An aspartate on a helix of the target, a DUF4160 domain-containing protein from Bacteroidota, sets a negative charge among the alanines and leucines of the site. The binder is a nanobody that meets this helical surface and the target's N-terminal segment through CDR2 and CDR3. All structures and changes in binding described here are computed predictions, not measurements.

Target sequence: MPLYELIDGIKINVYSNDHLPPHIHALYNEYEAVVSITDKKVIRGLLPIPQLKKVKEIITGNEDDLLALFKALNPQIKNL

Starting nanobody: QVQLVESGGGVVQTGDSLMLSCTVSGHTVSDIDMGWFRQTPRKQREFVAAILRVGGVTIYGNSVKGRFTVSRDNAKNMVYLRMNSLKPEDTAVYFCAVGAKGRFFSMKSSRWDYWGQGTQVTVSS

Predicted structure:
């Protein structure tokens, strides 16, 4: 079951049974992007520029929490 | 109306074990993230452990990983912190806390909505 936070109309999910690199899913209206927690780059999908900027700010401000959460939800991933 | 009451604190010796309890009213412990923090004088509250609503996933602070275990009892609506191999640096007031609904997990104490009054743990050398 994905964990969820809603900030400024942007949903941020971290899923279990997922894969490296550590990432979040950001949803805004019809858009979805998968964004790396560590380097903040878009792995897949897209968001409008203002929302992507906000997502990167959220990741930067919460990187340790997001990494801890990703690791806890994905214990099958070794060396994380 | 949410209330949290910690219990089980006390004075113990280095190497001892101790179990803290948190009784929760006003929320169902399986529906929310529950956390333990600790505080010493002159310092901010330090994250200790959490048990998440999703699958009962547990997260630990680096200083307690491998020594402490967080758990919950849904039937009693209680959360526990089992503390093994206690050290003098574990001396603190321990608080249980309720995580904010609609926000993801955080180790920052400012991101937790409700707090108990705390229970003192003192570890003698």
């Amino acid at each position: 079951m994905p964990l969820y936070e809603l900030i400024d109309g942007i949903k941020i999910n971290v899923y279990s049974n997922d894969h490296l690199p550590p990432h979040i899913h950001a949803l805004y209206n019809e858009y979805e992007a998968v964004v790396s927690i560590t380097d903040k780059k878009v792995i897949r999908g897209l968001l409008p520029i203002p929302q992507l900027k906000k997502v990167k700010e959220i990741i930067t401000g919460n990187e340790d929490d997001l990494l801890a959460l990703f690791k806890a939800l994905n214990p099958q991933i070794k060396n994380l | 109306q949410v209330q949290l009451v910690e219990s089980g604190g006390g004075v113990v010796q280095t190497g001892d074990s101790l179990m803290l309890s948190c009784t929760v009213s006003g929320h169902t412990v399986s529906d929310i993230d529950m956390g333990w923090f600790r505080q010493t004088p002159r310092k901010q509250r330090e994250f200790v452990a959490a048990i998440l609503r999703v699958g009962g996933v547990t997260i630990y602070g680096n200083s307690v990983k491998g020594r402490f275990t967080v758990s919950r009892d849904n039937a009693k609506n209680m959360v526990y912190l089992r503390m093994n191999s206690l050290k003098p640096e574990d001396t603190a007031v321990y608080f249980c806390a309720v995580g904010a609904k609609g926000r993801f997990f955080s180790m920052k104490s400012s991101r937790w909505d409700y707090w108990g009054q705390g229970t003192q743990v003192t570890v003698s050398s």

Residues are numbered sequentially along each chain, not by an antibody scheme. Each mutant is compared with the working design, the best one so far.

## Mutant 1

Problem: What does F105W, a larger aromatic ring in CDR3, do to binding?

Solution: It is predicted to be tolerated. The binder's Phe105 only grazes target Asp65 and Ala68. Tryptophan rests against Asp65, but binder Val57 and Ile59 lose their packing on target Ala72. Gain and loss may cancel, and phenylalanine stays.

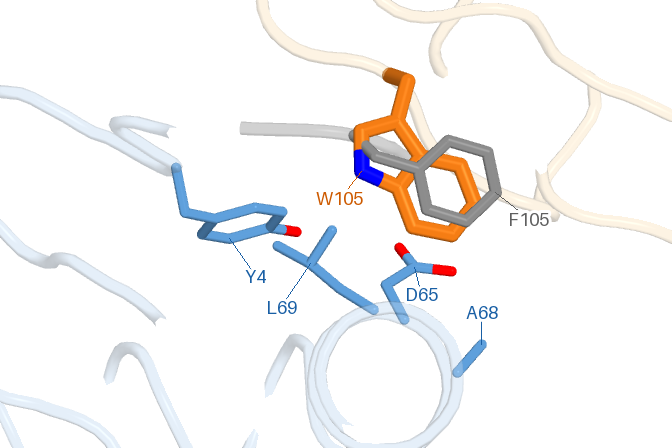
F105W with target Tyr4, Asp65, Ala68 and Leu69, showing the old side chain in gray, the new one in orange and target residues in blue. The close-ups each come from a single predicted structure, whose polar contacts are dashed; the description keeps to bonds found in a majority of the models.

## Mutant 2

Problem: L52I moves the branch point of a CDR2 side chain. What follows?

Solution: The substitution is predicted to be tolerated, and is not kept. Both isomers lightly touch target Leu3 and Leu69, so matching size and hydrophobicity appear to make them interchangeable.

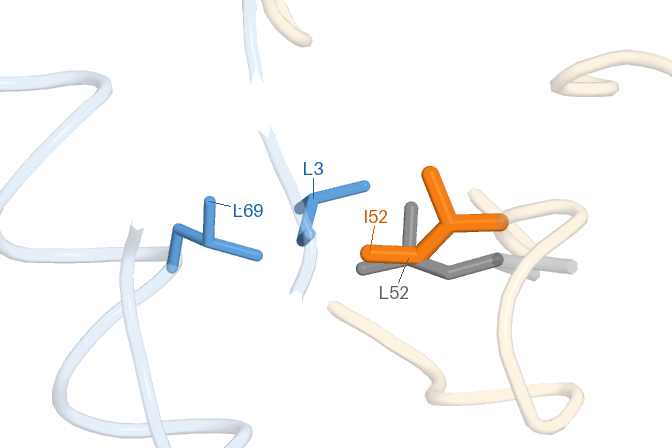
L52I with target Leu3 and Leu69.

## Mutant 3

Problem: How does R53L/F105P, spanning CDR2 and CDR3, fare?

Solution: The pair is predicted to be damaging. Binder position 53 makes no stable contact before or after, and proline gives up the ring's light touch on target Asp65 and Ala68. Binder Arg111 also loses its hydrogen bond to target Asn62. New contacts, from binder Arg103 to target Leu3 and Glu5 and from binder Phe104 to target Met1, do not compensate. Proline may distort the loop, but neither substitution is tested alone.

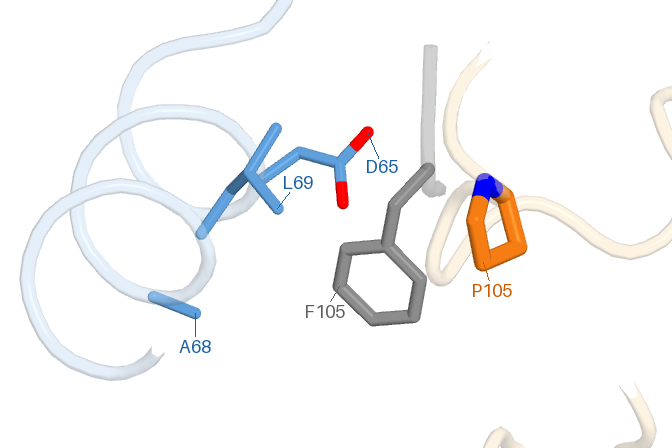
F105P with target Asp65, Ala68 and Leu69.

## Mutant 4

Problem: What happens when R53E reverses a charge in CDR2?

Solution: The reversal is predicted to be tolerated. Neither side chain engages the target consistently, which probably explains why the charge matters little. The working design keeps arginine.

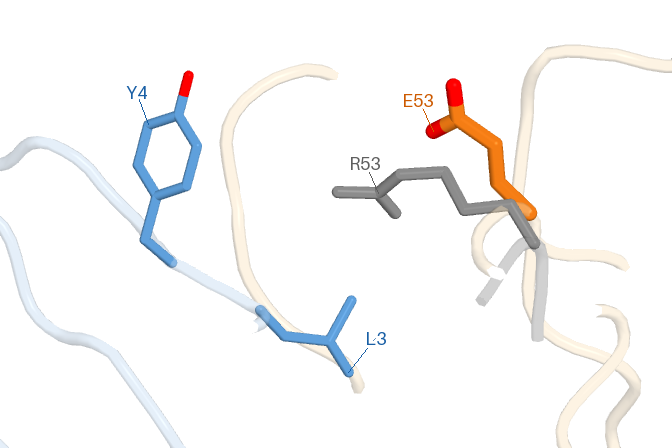
R53E with target Leu3 and Tyr4.

## Mutant 5

Problem: F104H puts a smaller, polar ring in CDR3. What is the effect?

Solution: Histidine is predicted to be tolerated, and is not adopted. Binder Phe104 makes a backbone hydrogen bond to target Glu5 and lies against Glu5, Asn62 and Leu66. Histidine leans on target Tyr4 instead, while binder Phe105 gains packing on target Asp65. This seems a roughly even trade.

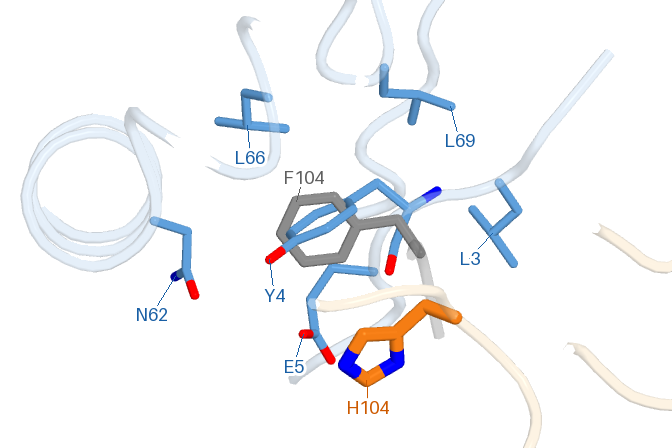
F104H with target Leu3, Tyr4, Glu5, Asn62, Leu66 and Leu69.

## Mutant 6

Problem: How does CDR2 respond to the added bulk of T58F?

Solution: The change is predicted to be tolerated. Like threonine, phenylalanine only skims target Ala72, so the larger side chain finds no new partner. The hydrogen bond from binder Arg111 to target Asn62 disappears without evident cost. Threonine stays.

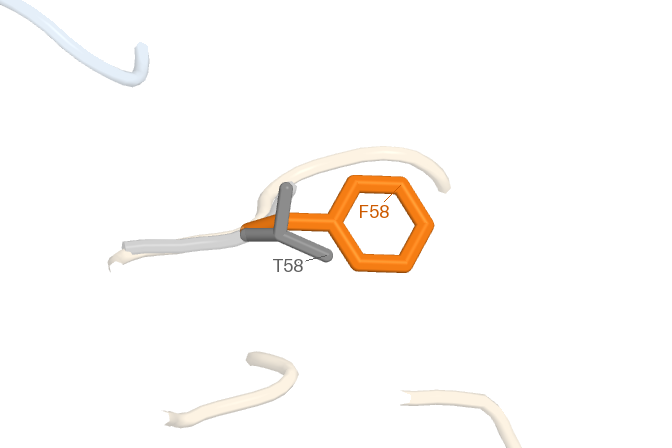
T58F, with no target residue near enough to be drawn.

## Mutant 7

Problem: L52F exchanges an aliphatic CDR2 side chain for an aromatic one. What results?

Solution: This is predicted to be damaging. Leucine brushes target Leu3 and Leu69, whereas phenylalanine presses on Leu3 alone. The contacts do not clearly explain the setback, though a broad, rigid ring may fit less well than leucine or isoleucine.

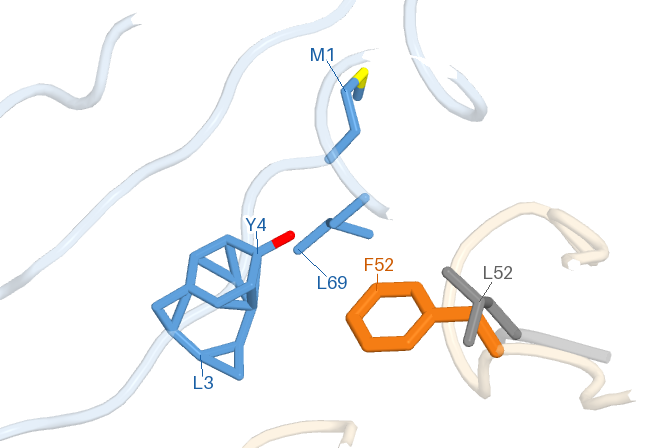
L52F with target Met1, Leu3, Tyr4 and Leu69.

## Mutant 8

Problem: V57A/M107S shortens one side chain in CDR2 and another in CDR3. How does it compare?

Solution: The pair is predicted to be advantageous, and becomes the working design. Binder Ala57 preserves valine's packing on target Ala72. Binder Met107 lies against target Asp64 and Ala68 and makes a backbone hydrogen bond to Asp65. Serine gives up that packing, keeps the backbone bond and adds a second bond to Asp65, its hydroxyl being a natural partner for a carboxylate.

Elsewhere, binder Val54 gains packing on target Leu73 and binder Phe105 on target Asp65, while binder Arg111 releases target Asn62. The extra hydrogen bond is a plausible cause of the gain, but the credit belongs to the pair.

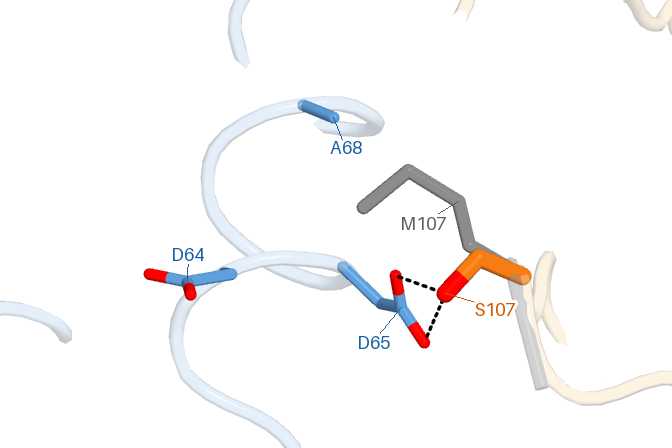
M107S with target Asp64, Asp65 and Ala68.

## Mutant 9

Problem: F105R brings a positive charge to CDR3. What does it do?

Solution: Arginine is predicted to be severely damaging. Binder Phe105 rests on target Asp65, so a salt bridge might seem within reach, yet the mutant cannot be placed reliably on the target. With no contacts to read, the importance of the lost ring is only an inference.

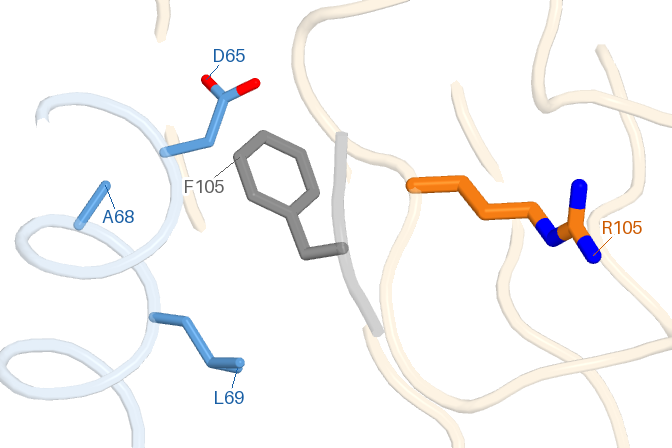
F105R overlaid on the earlier design's pose, with target Asp65, Ala68 and Leu69.

## Mutant 10

Problem: What about F105I, which is hydrophobic but not aromatic?

Solution: It too is predicted to be severely damaging. The packing on target Asp65 vanishes, and isoleucine finds no lasting contact. Hydrophobicity alone appears insufficient, perhaps because a short, branched side chain lacks the ring's reach and flat face.

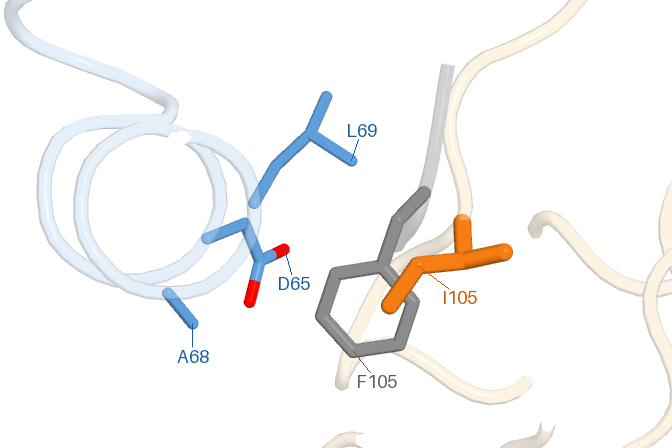
F105I with target Asp65, Ala68 and Leu69.

## Mutant 11

Problem: F105Y adds a hydroxyl to the same ring. How does it fare?

Solution: Tyrosine is predicted to be damaging, though less so than isoleucine. It retains packing on target Asp65 and adds a hydrogen bond to it. Binder Arg103 gains a salt bridge to target Glu5, binder Phe104 reaches target Leu73, and binder Arg111 bonds to the backbone of target Tyr4. These gains do not explain the result; stripping water from the hydroxyl may cost more than its bond returns.

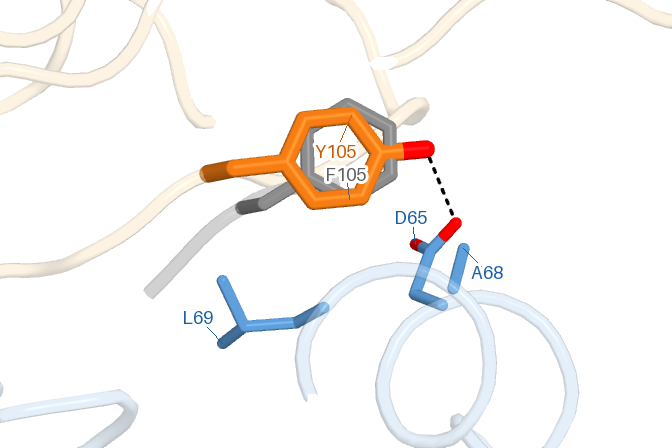
F105Y with target Asp65, Ala68 and Leu69.

## Mutant 12

Problem: What follows when F104L replaces the neighboring CDR3 ring with leucine?

Solution: Leucine is predicted to be advantageous, and is carried forward. In the working design, binder Phe104 contacts target Glu5, Ile12, Leu66 and Leu69, with a backbone hydrogen bond to Glu5. Leucine instead nestles among target Pro2, Leu3, Tyr4, Val14 and Leu69, and its backbone hydrogen-bonds to that of Leu3. Being more compact than phenylalanine and less polar than histidine probably suits it to this largely hydrophobic patch.

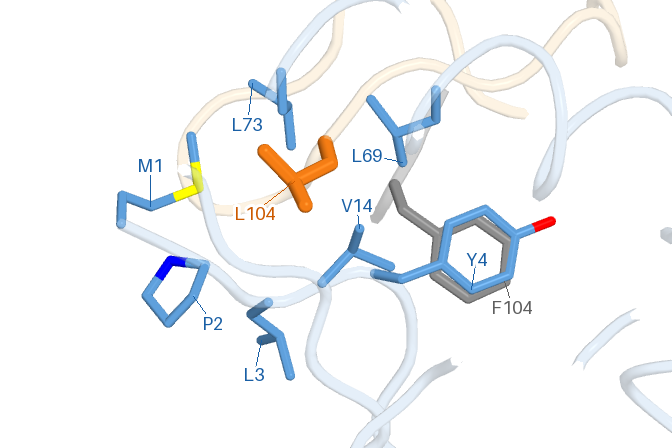
F104L with target Met1, Pro2, Leu3, Tyr4, Val14, Leu69 and Leu73.

## Mutant 13

Problem: What does F105W do in the current working design?

Solution: This time it is predicted to be advantageous, and it is kept. Phenylalanine packs against target Asp65 only, while tryptophan's broad indole covers Asp65, Ala68 and Leu69 along the helix. The same substitution is neutral in the starting nanobody, so the intervening changes presumably position the loop to use a larger ring.

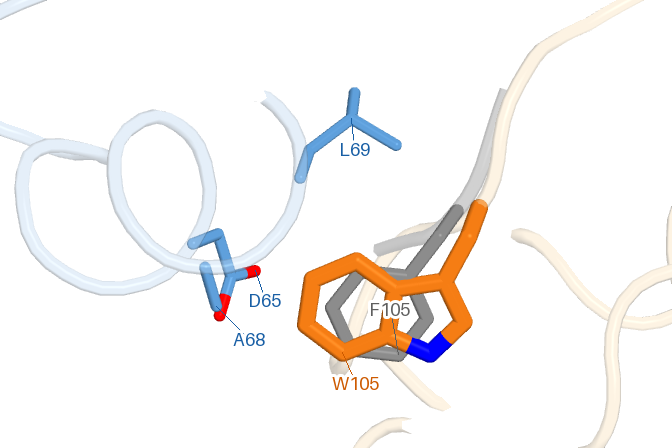
F105W with target Asp65, Ala68 and Leu69.

## Mutant 14

Problem: S107D swaps a CDR3 hydroxyl for a carboxylate. What is the consequence?

Solution: The swap is predicted to be severely damaging. Serine bonds to target Asp65 through both backbone and side chain, whereas the mutant has no dependable modelled placement. The likely reason is that aspartate removes a hydrogen bond donor and sets one negative charge against another.

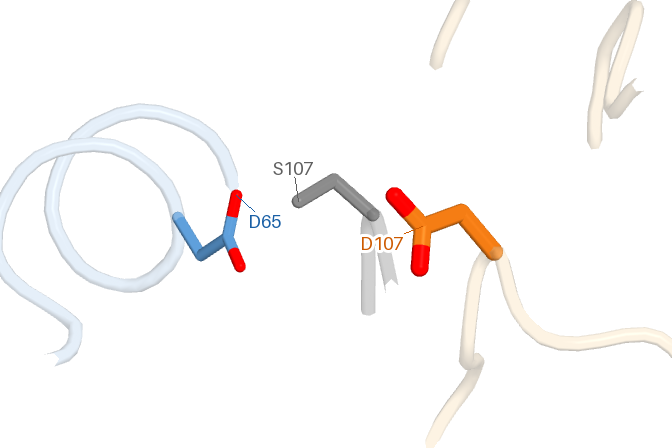
S107D with target Asp65.

## Mutant 15

Problem: What happens when A57G removes a methyl group from CDR2?

Solution: Glycine is predicted to be tolerated. Packing on target Ala72 fades to a light touch, suggesting that this side chain contributes little. Alanine remains in the working design.

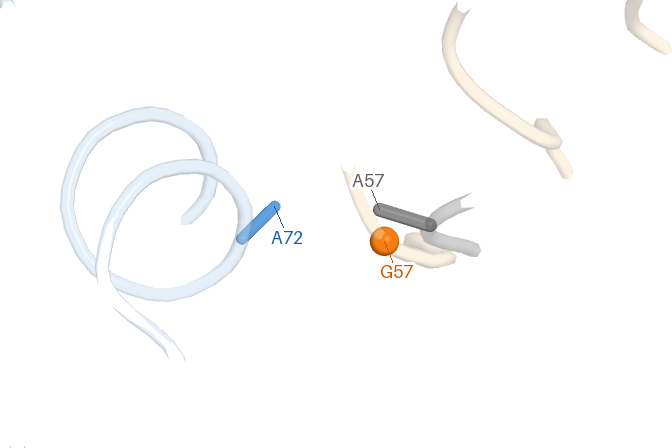
A57G with target Ala72.

## Mutant 16

Problem: L52N makes a CDR2 side chain polar at similar size. How does binding change?

Solution: The effect is predicted to be severely damaging. Leucine now only grazes target Ala72, and asparagine has no consistent contact. So small a loss hardly explains the outcome. Since isoleucine is tolerated and phenylalanine is not, a medium aliphatic side chain here may support the shape of the binding loops.

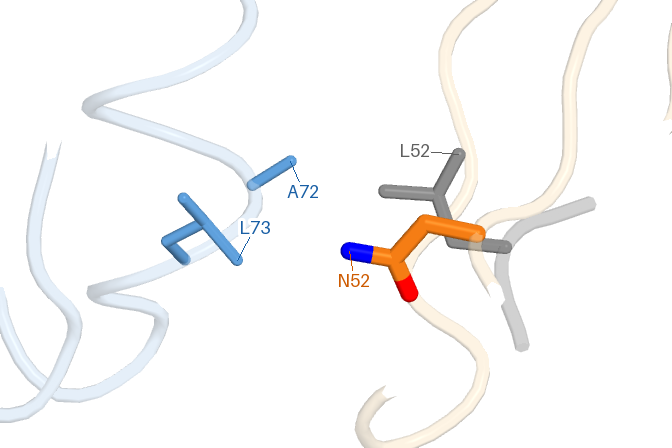
L52N with target Ala72 and Leu73.

## Mutant 17

Problem: S107Y carries the CDR3 hydroxyl on a large ring. What results?

Solution: Tyrosine is predicted to be severely damaging. It lies against target Asp64, Asp65 and Ala68 and keeps the backbone bond, but loses serine's side-chain bond to Asp65. Binder Leu104 leaves target Leu73, and binder Lys65 comes near the like charge of target Lys71. Although binder Ser106 gains a bond to target Asp65 and binder Arg111 packs against target Tyr4, the bulk seems to shift the interface unfavorably.

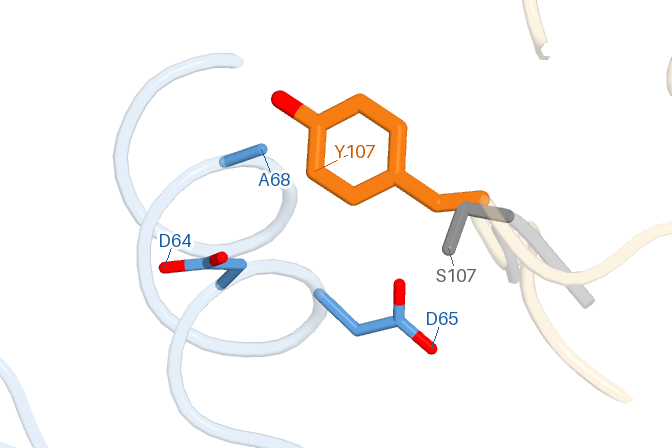
S107Y with target Asp64, Asp65 and Ala68.

## Mutant 18

Problem: What does R111S, a short neutral side chain late in CDR3, do?

Solution: It is predicted to be severely damaging. By this stage binder Arg111 hydrogen-bonds to the backbone of target Tyr4 and forms a salt bridge with Glu5. Serine holds neither, and binder Leu104 loses its packing on target Leu73. Arginine's length and charge probably fasten the loop to the target strand.

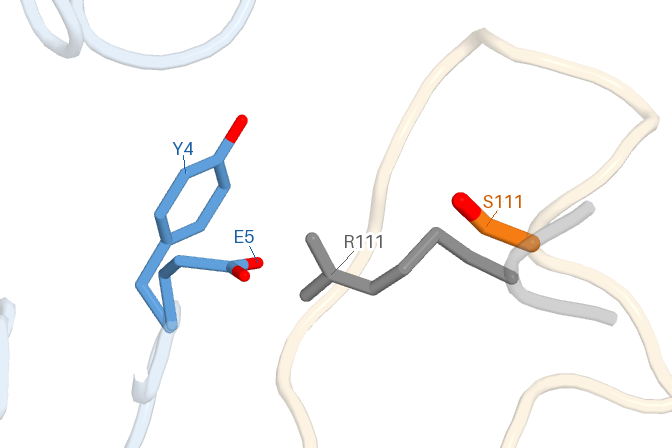
R111S with target Tyr4 and Glu5.

## Mutant 19

Problem: G102D gives a CDR3 glycine an acidic side chain. How does it fare?

Solution: Aspartate is predicted to be advantageous, and is adopted. Glycine brushes target Leu3, and aspartate brushes both Met1 and Leu3. These faint contacts do not account for the gain, which might come from a less flexible loop.

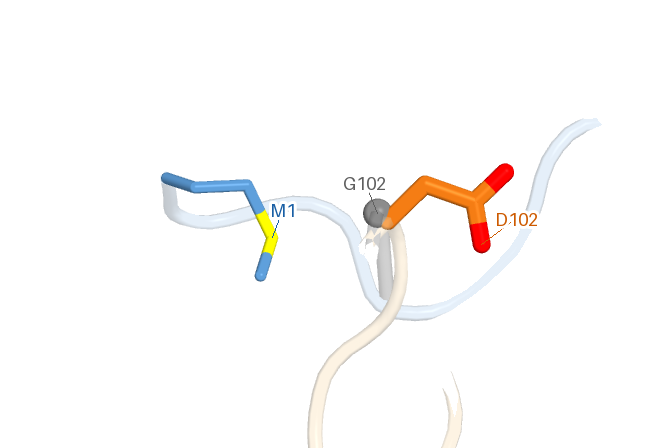
G102D with target Met1.

## What the target favors

The best design is V57A/G102D/F104L/F105W/M107S. It is predicted to bind far better than the starting nanobody, with a confidently modelled interface.

Final sequence: QVQLVESGGGVVQTGDSLMLSCTVSGHTVSDIDMGWFRQTPRKQREFVAAILRVGGATIYGNSVKGRFTVSRDNAKNMVYLRMNSLKPEDTAVYFCAVGAKDRLWSSKSSRWDYWGQGTQVTVSS

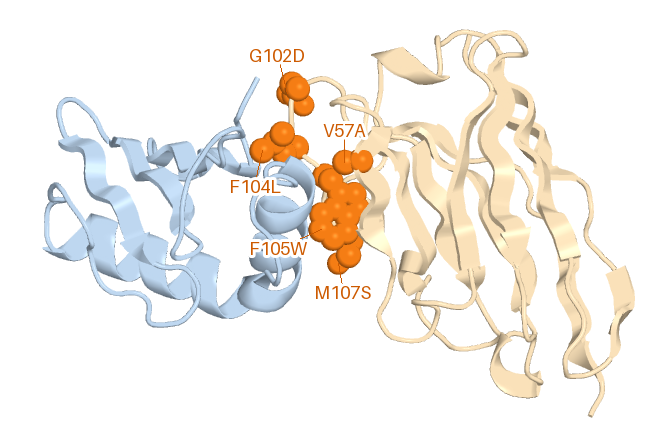
The final complex, with the target in pale blue, the binder in pale orange and side chains that differ from the start as orange spheres.

The predictions favor an interface carried by CDR3. On the target's N-terminal side, binder Leu104 fills a hydrophobic patch and pairs with the backbone of target Leu3, while binder Arg103 and Arg111 form salt bridges with target Glu5. On the helical side, binder Trp105 covers target Asp65, Ala68 and Leu69, binder Ser107 offers a small hydrogen bond donor to target Asp65, and binder Lys108 bonds to target Asn62. Aspartate is favored over glycine at binder position 102, for unclear reasons.

In CDR2, binder Val54, Ala57 and Ile59 add hydrophobic packing along the target helix, and position 52 does best with leucine or isoleucine despite making little contact. Binder positions 53, 57 and 58 accept the single substitutions tried.

The predictions argue against nonaromatic residues or tyrosine at binder position 105, an acid or a large ring at 107, asparagine or phenylalanine at 52, and trading the arginine at 111 for a short, neutral side chain.